User: I'm looking at a nanobody against a DUF72 domain-containing protein from bacteria, and the site is an awkward one. Its helices crowd acids and bases together, with a few greasy and aromatic side chains between them, so a binder has to bury oily surface and also give each nearby charge a suitable partner. Both chains are numbered sequentially as shown.
Target sequence: MIYVGTSGFSYQDWKGHFYPEDIKNSEMLEYYSRHFNIVEVNYTYYALPSVRTISSLVRKSDGRVRFSLKAHRDITHSGSIPEGIFNDYIKGIEPITERGLLDAILVQFPWSFKYKSESLDVLRTIKEGFGELPVAVEFRNSSWDSDETANLLRELDLAYCIVDEPDIKGLMPLRLWVTSDFAYFRFHGRNKEKWYNHREAWERYDYLYTREELEEMAYLIRKTHEKVPKVLVFMNNHPLGKAVENARNMVELLSEEIAR
Starting nanobody: QVQLVESGGGSVQAGGSLRLSCAASGVASSDYDMGWFRQAPGKQREFVAAIMSTGGKKYYADSVKGRFTITRDNAKNTMYLQMDSLKPEDTAVYYCNAIVEVQPGEWRFYWGQGTQVTVSS

Here is the predicted structure of the unmutated complex.
Amino acid sequence: MIYVGTSGFSYQDWKGHFYPEDIKNSEMLEYYSRHFNIVEVNYTYYALPSVRTISSLVRKSDGRVRFSLKAHRDITHSGSIPEGIFNDYIKGIEPITERGLLDAILVQFPWSFKYKSESLDVLRTIKEGFGELPVAVEFRNSSWDSDETANLLRELDLAYCIVDEPDIKGLMPLRLWVTSDFAYFRFHGRNKEKWYNHREAWERYDYLYTREELEEMAYLIRKTHEKVPKVLVFMNNHPLGKAVENARNMVELLSEEIAR
Amino acid sequence: QVQLVESGGGSVQAGGSLRLSCAASGVASSDYDMGWFRQAPGKQREFVAAIMSTGGKKYYADSVKGRFTITRDNAKNTMYLQMDSLKPEDTAVYYCNAIVEVQPGEWRFYWGQGTQVTVSS
Repeated sequence: MIYVGTSGFSYQDWKGHFYPEDIKNSEMLEYYSRHFNIVEVNYTYYALPSVRTISSLVRKSDGRVRFSLKAHRDITHSGSIPEGIFNDYIKGIEPITERGLLDAILVQFPWSFKYKSESLDVLRTIKEGFGELPVAVEFRNSSWDSDETANLLRELDLAYCIVDEPDIKGLMPLRLWVTSDFAYFRFHGRNKEKWYNHREAWERYDYLYTREELEEMAYLIRKTHEKVPKVLVFMNNHPLGKAVENARNMVELLSEEIAR
Repeated sequence: QVQLVESGGGSVQAGGSLRLSCAASGVASSDYDMGWFRQAPGKQREFVAAIMSTGGKKYYADSVKGRFTITRDNAKNTMYLQMDSLKPEDTAVYYCNAIVEVQPGEWRFYWGQGTQVTVSS
């Protein structure tokens, strides 16, 4: 089963591209759920999930959408993981987990998170904290680019998040590693010029993949699918609905393997 | 050490044909995928075709479907790209690629040095 969707769904600049021009924010997930059966939810990075907010996601999607949920920034970006945060997070997402709609927790680290003994301890703490929940890990720093990383993730049963992003020194390169019983892909776009040199953070993701670029990535997605029964694919190039356009292109390219 | 050596590049007029070869050496297993990529001046590298080791399944970019044929001779560890009905847009450096599983669920990418294909109108 290959699941293709977007990173986020609640974007104002998708009006007139994917959403009807007059769509209300409260209607976006229900509309999205008619076109895609998976989404990566990112607001959980800024605010811990609660039963109330997570129940709303399940209700608005009418149970048609599976979820990947981004870990809270205090887990990945704070330098000190608060006591009890994993239990609070897990409790908050119960409406999704109890319905079997959770495909992954995405643990995305900043570029400042480098390969060293303290960082390995953070990975072990995260695995212990989320327990049996499926976890994918995304690194930005190229210090993680080694066989030792792949071996550690495999030992901890943490899925390596395979990223497509600009080829820039110090940034994690494209690596095809399957370290768990599922594969996880994120497409950030290849906007080399704006990756660091931008006025607004969204500018780094302002990129429309060509058909040929997606054909290359579809080949790699199929390669991982030979090893694992589940592959999750998220387009994060969200400006002006480009993620939706490219997610649709990828669904067409993978039409014989795609989950419906 | 894994090495990929491309050959068969050259100049041809539009409508013509070329056959590229990629010889692989230094691979401990015959279980690896091979493919072709191309890069025109000032453009990003783009996928052309691939042949998987498992089942021999072939994939083609839409821009070359029906014109290019990828084949593989496992006895020689050599992959071929037959390029027919060539167009000026096919002008690029063509790179051979191999994806080798070095441990279970861990692949490494290997690249050749490239061979020039020039299609004149």
How far can I trust what you tell me about edits to it?

Advisor: Treat it as a forecast. The structures are modelled and the effects on binding are computed, not measured, so any of them may be mistaken. At the start, the binder's D33 pairs with the target's K223, its R108 with D147 and its E101 with K227, while W107 lies across L176, V178, K223 and K227. The binder's E106 is less comfortable: it packs on W177 but sits near D147, another acid.

User: Start with A50 in CDR2, which packs on the target's Y219. Tell me what A50S does to affinity for the target.

Advisor: It is predicted to lower it, so the running best keeps A50. S50 still packs on Y219, so the contacts don't show the cause. One possibility is that a polar hydroxyl suits this spot beside an aromatic ring less well than a plain methyl.

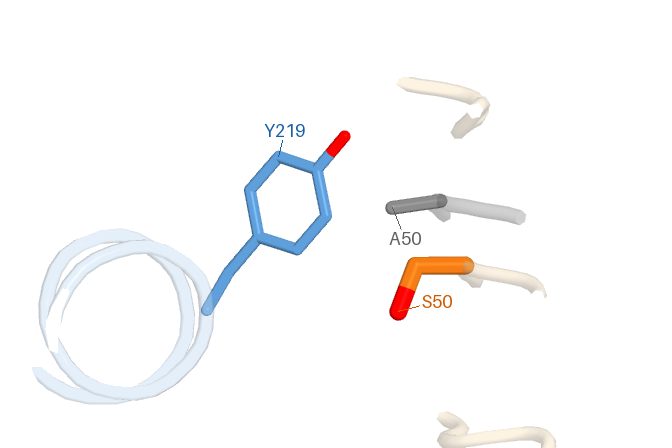
Close-up of A50S, with the old side chain in gray, the new one in orange and the target's Y219 in blue. These views use one predicted model apiece and draw its polar contacts as dashes; the description keeps to bonds found in a majority of the models.

User: Next is D33 in CDR1. It hydrogen-bonds to Y219, and it packs on K223 and forms a salt bridge with it. Describe the binding consequence of the D33W mutant.

Advisor: Decline, and a large one by prediction. The running best stays as it is. The model no longer settles on a dependable placement for the nanobody, so there are no new contacts to read. W is far bulkier than D, and crowding may be the problem.

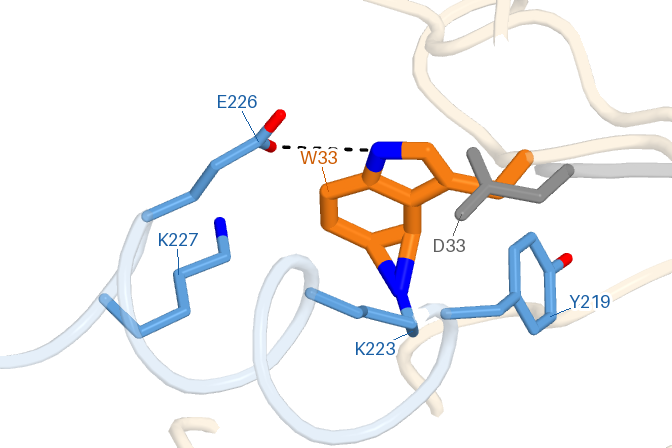
Close-up of D33W near the target's Y219, K223, E226 and K227.

User: Now a mutant with four edits: D33Y, K57L, Y59F and R108K. D33 has the contacts we just covered, K57 forms a salt bridge with the target's E256, Y59 packs on R222, and R108 forms a salt bridge with D147. I'm worried this set might wreck binding. Should I be?

Advisor: Yes, binding is predicted to worsen greatly, and none of the four edits is carried forward. Again the model finds no trustworthy pose. D33Y puts another large side chain where D33 sat, and K57L gives up a charge, but with four edits made together the loss can't be pinned on any one of them.

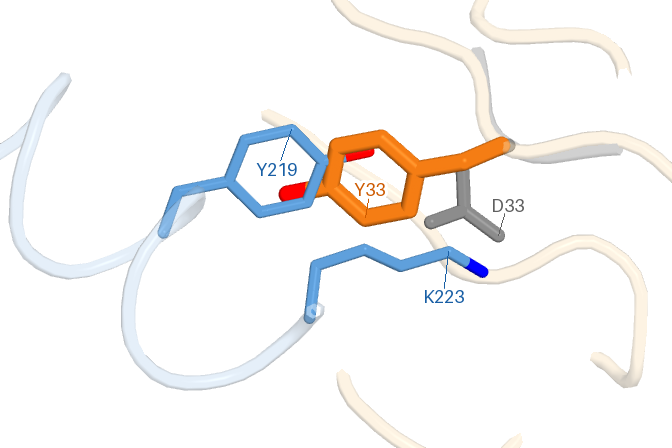
D33Y from the four-edit mutant, laid onto the earlier design's pose, near the target's Y219 and K223.

User: Another set of four: A50L, S53L, T54V and F109M. A50 packs on Y219, S53 and T54 only graze K223 and E226, and F109 in CDR3 packs on L176 and L220. Tell me plainly whether the set helps or harms the binder's binding.

Advisor: It harms it, by a wide margin in the prediction, so the running best doesn't change. No reliable pose survives here either. All four new side chains are hydrophobic, and three of them are larger than what they replace, so a poor fit is plausible. Which edit matters most remains open.

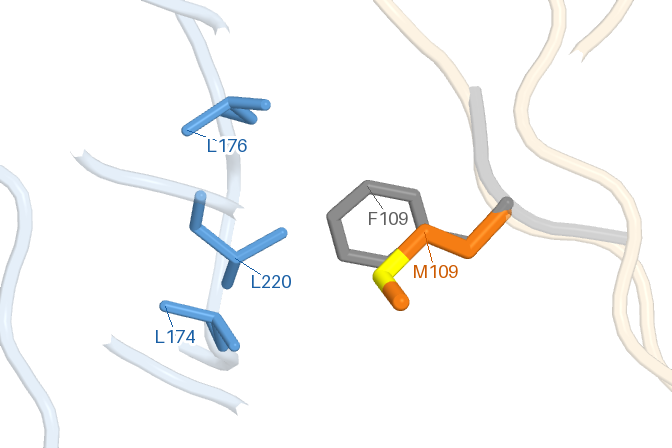
Close-up of F109M from the four-edit mutant, near the target's L174, L176 and L220.

User: Back to D33, with its hydrogen bond to Y219 and its salt bridge to K223. Tell me what D33E does to affinity for the target, given that the charge stays the same.

Advisor: It is predicted to lower it severely, and D33 stays in the running best. The pose is lost once more. E carries the same negative charge on a longer side chain, so charge alone doesn't seem to be enough at this position. The likelier inference is that the site has little tolerance for anything larger than D.

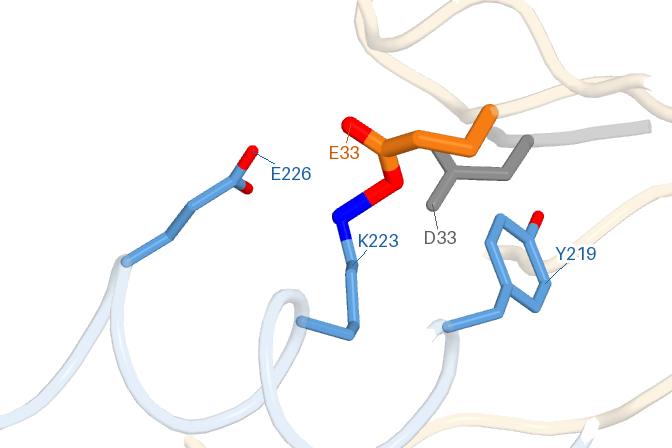
Close-up of D33E near the target's Y219, K223 and E226.

User: P104 in CDR3 touches the target through its backbone, which hydrogen-bonds to R154. Describe the binding consequence of the P104K mutant.

Advisor: None, as far as the prediction can tell, so the running best keeps P104. K104 makes the same backbone hydrogen bond to R154. Since the contact belongs to the backbone, it makes sense that changing the side chain matters little.

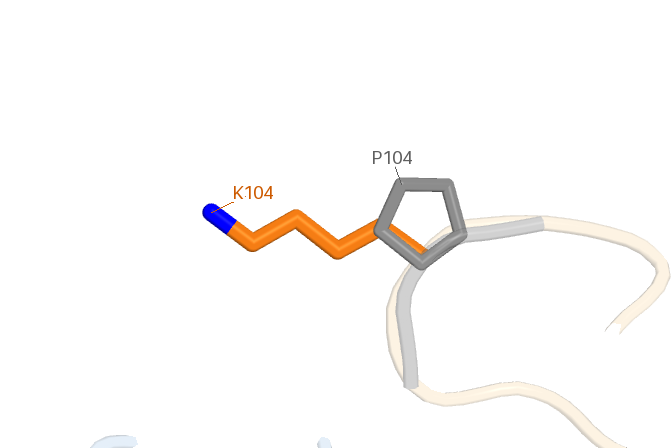
Close-up of P104K, with no target residue near enough to be drawn.

User: I99, also in CDR3, packs on Y219. I'm worried I99L might wreck binding. Should I be?

Advisor: No, it should enhance it, according to the prediction, and L99 joins the running best. L99 packs on Y219 and also reaches K223. Elsewhere, M52 loses its packing on R222 and F109 its packing on L176. L and I are equally greasy but differently shaped, so the gain probably reflects a better fit.

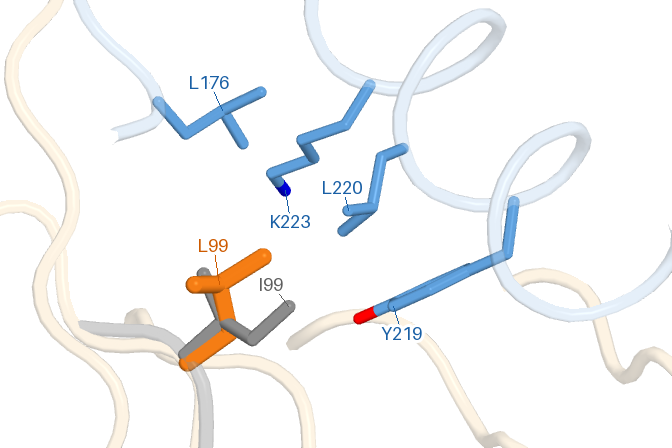
Close-up of I99L near the target's L176, Y219, L220 and K223.

User: Y59 in CDR2 packs on R222. Tell me plainly whether Y59R helps or harms the binder's binding.

Advisor: It harms it, in the prediction, and Y59 stays. R59 still packs on R222 and gains a salt bridge with E257, but it also brings one positive charge up against another at R222. That repulsion, along with the loss of the aromatic ring, may outweigh the new salt bridge.

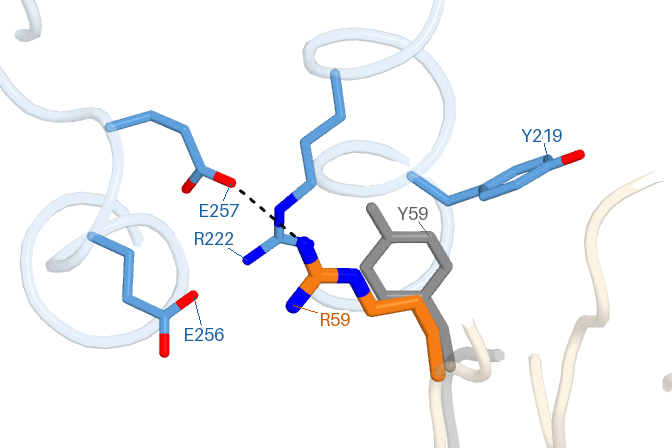
Close-up of Y59R near the target's Y219, R222, E256 and E257.

User: Then E106 in CDR3, which packs on W177 with its negative charge close to D147. Tell me what E106I does to affinity for the target.

Advisor: It is predicted to raise it, and by a large step. I106 enters the running best alongside L99. It packs on D147, A150 and W177. In the same model, F47 now packs on Y219 and Q103 hydrogen-bonds to D147, while R45 loses its salt bridge with E216. The likely reason is that a clash between two acids gives way to a greasy side chain that suits A150 and W177.

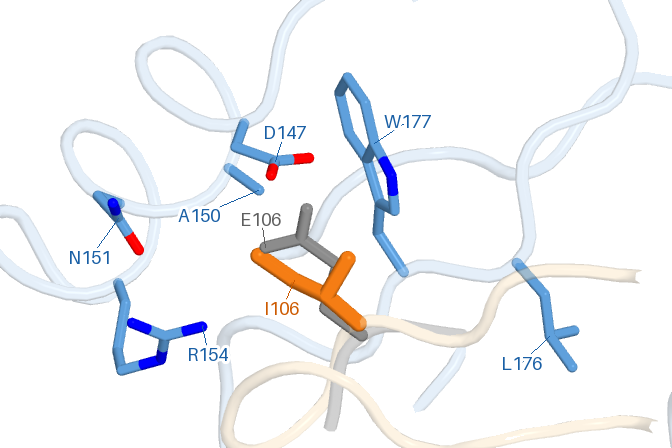
Close-up of E106I near the target's D147, A150, N151, R154, L176 and W177.

User: T54 in CDR2 just grazes E226. Describe the binding consequence of the T54R mutant.

Advisor: None, or nothing the prediction can separate from the running best, which keeps T54. R54 has the opposite charge to E226 but touches it as lightly as T54 did. The salt bridge from R45 to E216 reappears, with no visible benefit overall.

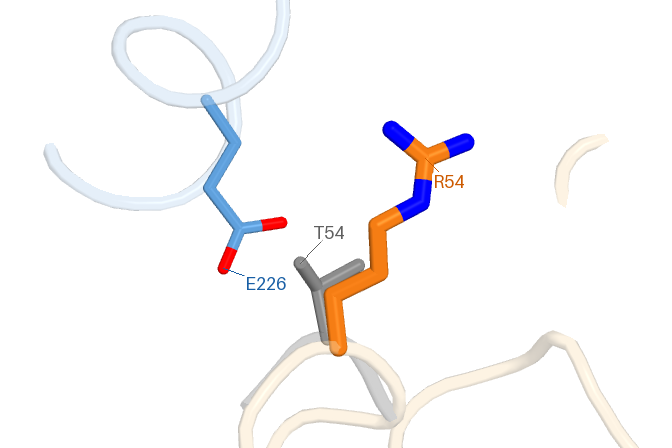
Close-up of T54R near the target's E226.

User: Four CDR3 edits together now: E101D, I106L, W107L and R108G. E101 forms a salt bridge with K227, and I106 packs on D147, A150 and W177. W107 packs on L176, V178, K223 and K227, with a backbone hydrogen bond to L176, and R108 forms a salt bridge with D147. I'm worried this set might wreck binding. Should I be?

Advisor: Yes, binding is predicted to worsen greatly, and the running best stays put. D101 keeps its salt bridge and L106 keeps its packing. L107, though, touches only L176 and K223 and loses the backbone hydrogen bond, and G108 has no side chain to pair with D147. Those losses fit the result, but the mutant can't show how much each one counts.

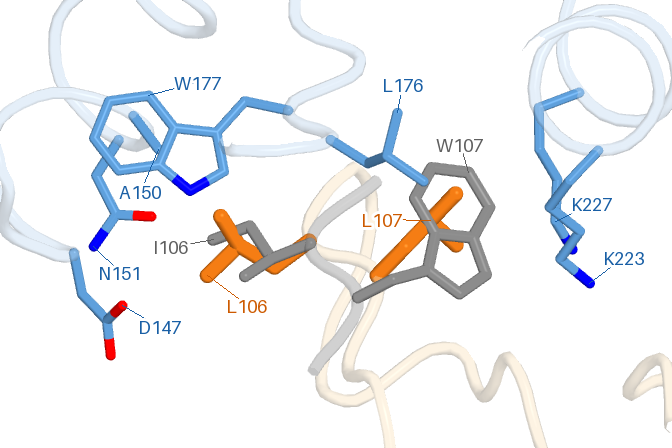
Close-up of I106L and W107L from the four-edit mutant, near the target's D147, A150, N151, L176, W177, K223 and K227.

User: Take W107 alone, then, with the same packing and backbone hydrogen bond. Tell me plainly whether W107M helps or harms the binder's binding.

Advisor: It helps, by prediction, and M107 is carried forward. M107 keeps the backbone hydrogen bond to L176 and the packing on L176 and V178, but gives up K223 and K227. Nearby, F37 picks up Y219 and M52 picks up K223, while D33 loses its hydrogen bond to Y219 and lies closer to the acid E226. The contacts don't clearly account for the gain. A slimmer side chain may simply fit better.

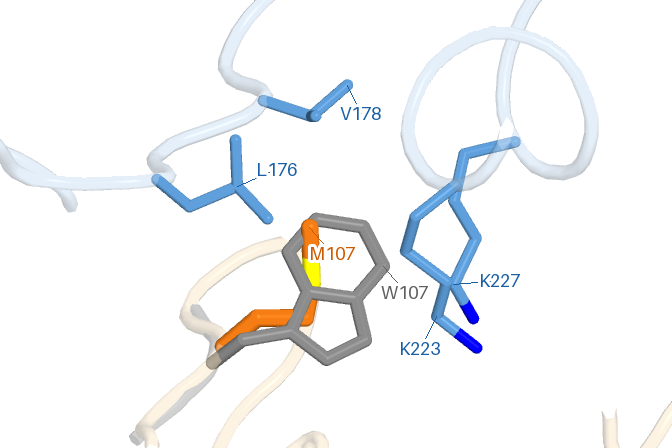
Close-up of W107M near the target's L176, V178, K223 and K227.

User: Another foursome: M52F, T54R, M107F and F109Q. M52 packs on Y219, R222, K223 and E226, and T54 grazes E226. M107 has the contacts you just gave, and F109 packs on L220. Tell me what the set does to affinity for the target.

Advisor: It is predicted to raise it, and all four edits join the running best. F52 keeps every contact M52 had. F107 keeps the backbone hydrogen bond and regains K223 and K227 while holding L176 and V178. R54 and Q109 make only light contact, and N97 gains a hydrogen bond to Y219. Aromatic rings at 52 and 107 could well suit this mix of greasy and positive side chains, but the four edits aren't separated. T54R alone looked neutral in an earlier background.

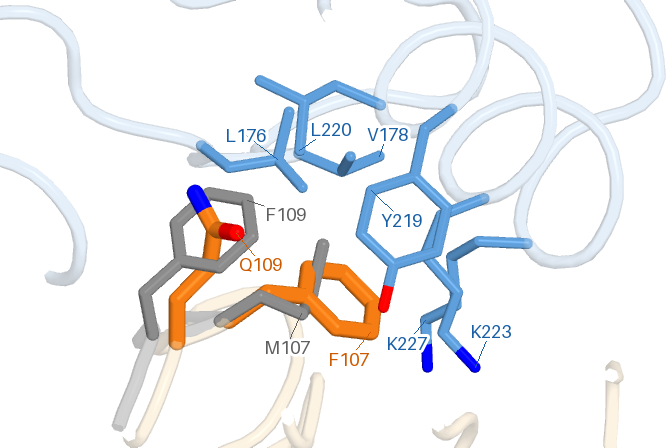
Close-up of M107F and F109Q from the four-edit mutant, near the target's L176, V178, Y219, L220, K223 and K227.

User: P104 again, still held to R154 by its backbone. Describe the binding consequence of the P104R mutant.

Advisor: None, by prediction, so P104 stays. R104 keeps the backbone hydrogen bond and its side chain now packs on R154, but that sets two positive charges side by side. The added packing and the repulsion may roughly cancel.

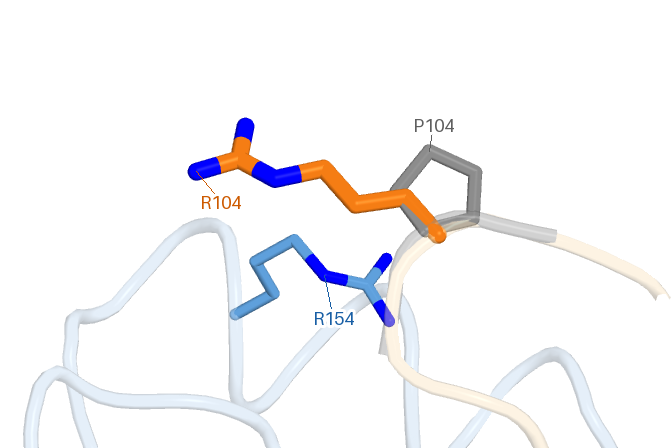
Close-up of P104R near the target's R154.

User: S53 in CDR2 has no lasting contact with the target in this model. I'm worried S53A might wreck binding. Should I be?

Advisor: No, it seems to leave binding alone, in the prediction, and the running best keeps S53. A53 doesn't make a steady contact either, so a small change here has little to act on.

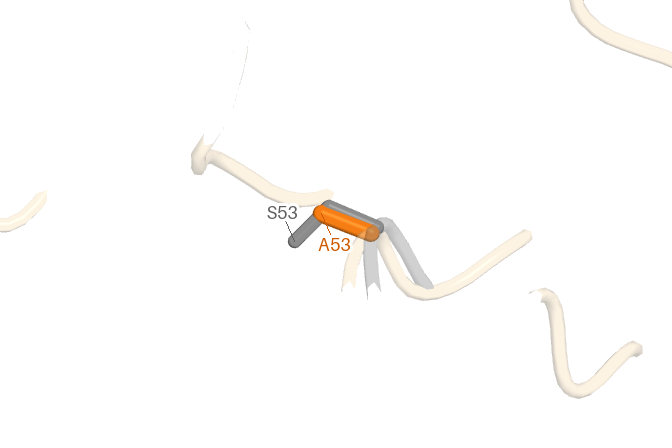
Close-up of S53A, with no target residue near enough to be drawn.

User: G55, close by in CDR2, also lacks a steady contact. Tell me plainly whether G55N helps or harms the binder's binding.

Advisor: Neither, really, as far as the prediction shows, and G55 remains. N55 brushes E226 and nothing more, which is probably too slight a contact to matter.

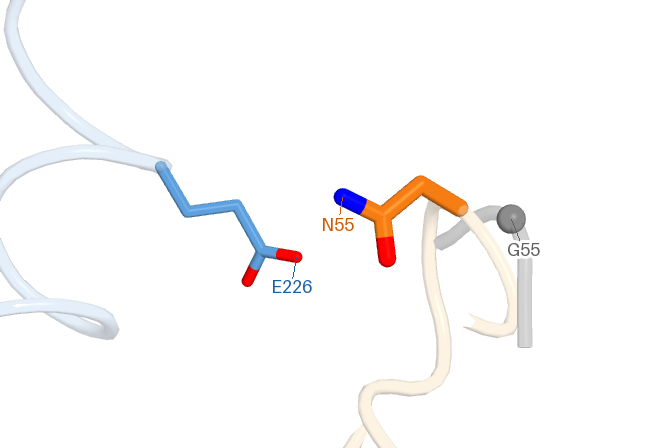
Close-up of G55N near the target's E226.

User: And R54, which arrived with the last accepted set and only skims E226. Tell me what R54K does to affinity for the target.

Advisor: It is predicted to leave it unchanged, so R54 stays. K54 carries the same positive charge and meets E226 just as lightly, so little has really changed.

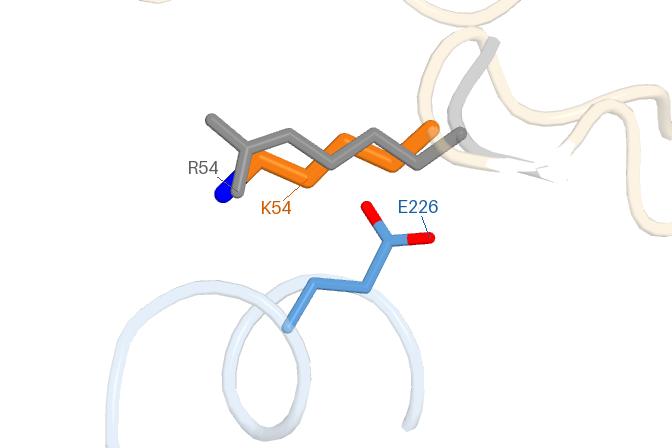
Close-up of R54K near the target's E226.

User: Where does that leave the overall best?

Advisor: It is the mutant that took on M52F, T54R, M107F and F109Q on top of I99L and E106I. It is predicted to bind far better than the starting nanobody, though whether it binds at all is unknown.
Final sequence: QVQLVESGGGSVQAGGSLRLSCAASGVASSDYDMGWFRQAPGKQREFVAAIFSRGGKKYYADSVKGRFTITRDNAKNTMYLQMDSLKPEDTAVYYCNALVEVQPGIFRQYWGQGTQVTVSS

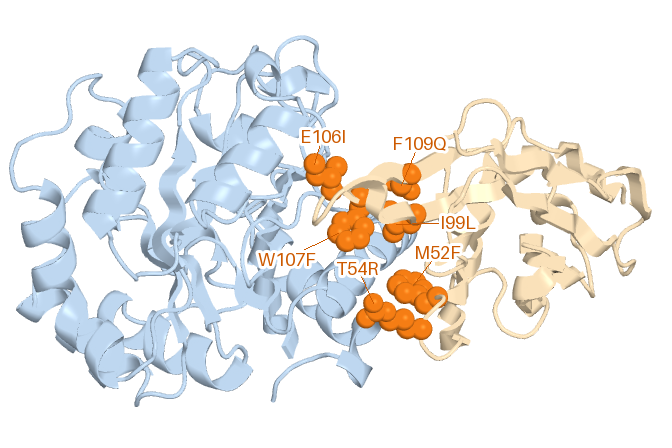
The whole final complex, with the target in pale blue, the binder in pale orange and the side chains that differ from the start as orange spheres.

User: So what does this target want from a binder?

Advisor: The predictions favor a greasy core in CDR3 with well-placed charges around it. At 99, L does better than I against Y219 and K223. At 106, a hydrophobic side chain suits A150 and W177, and an acid is best avoided so close to D147. Position 107 wants a side chain that covers L176 and V178 while its backbone holds L176. M beats W there, and F arrives in a set that improves further, as does F at 52, so the case for both rings is promising but not isolated.

Keep D33 for K223: W and E each fail alone, and Y fails within a set, so larger side chains look risky even when the charge is right. Keep A50 small and nonpolar by Y219, and Y59 aromatic by R222, where a positive charge is predicted to hurt. E101 and R108 pair sensibly with K227 and D147, but they were changed only within losing sets, so their own weight is uncertain.

Positions 53, 54, 55 and 104 seem forgiving of the single edits tried. Effort is better spent where side chains press firmly on the target, changing one position at a time when the cause matters.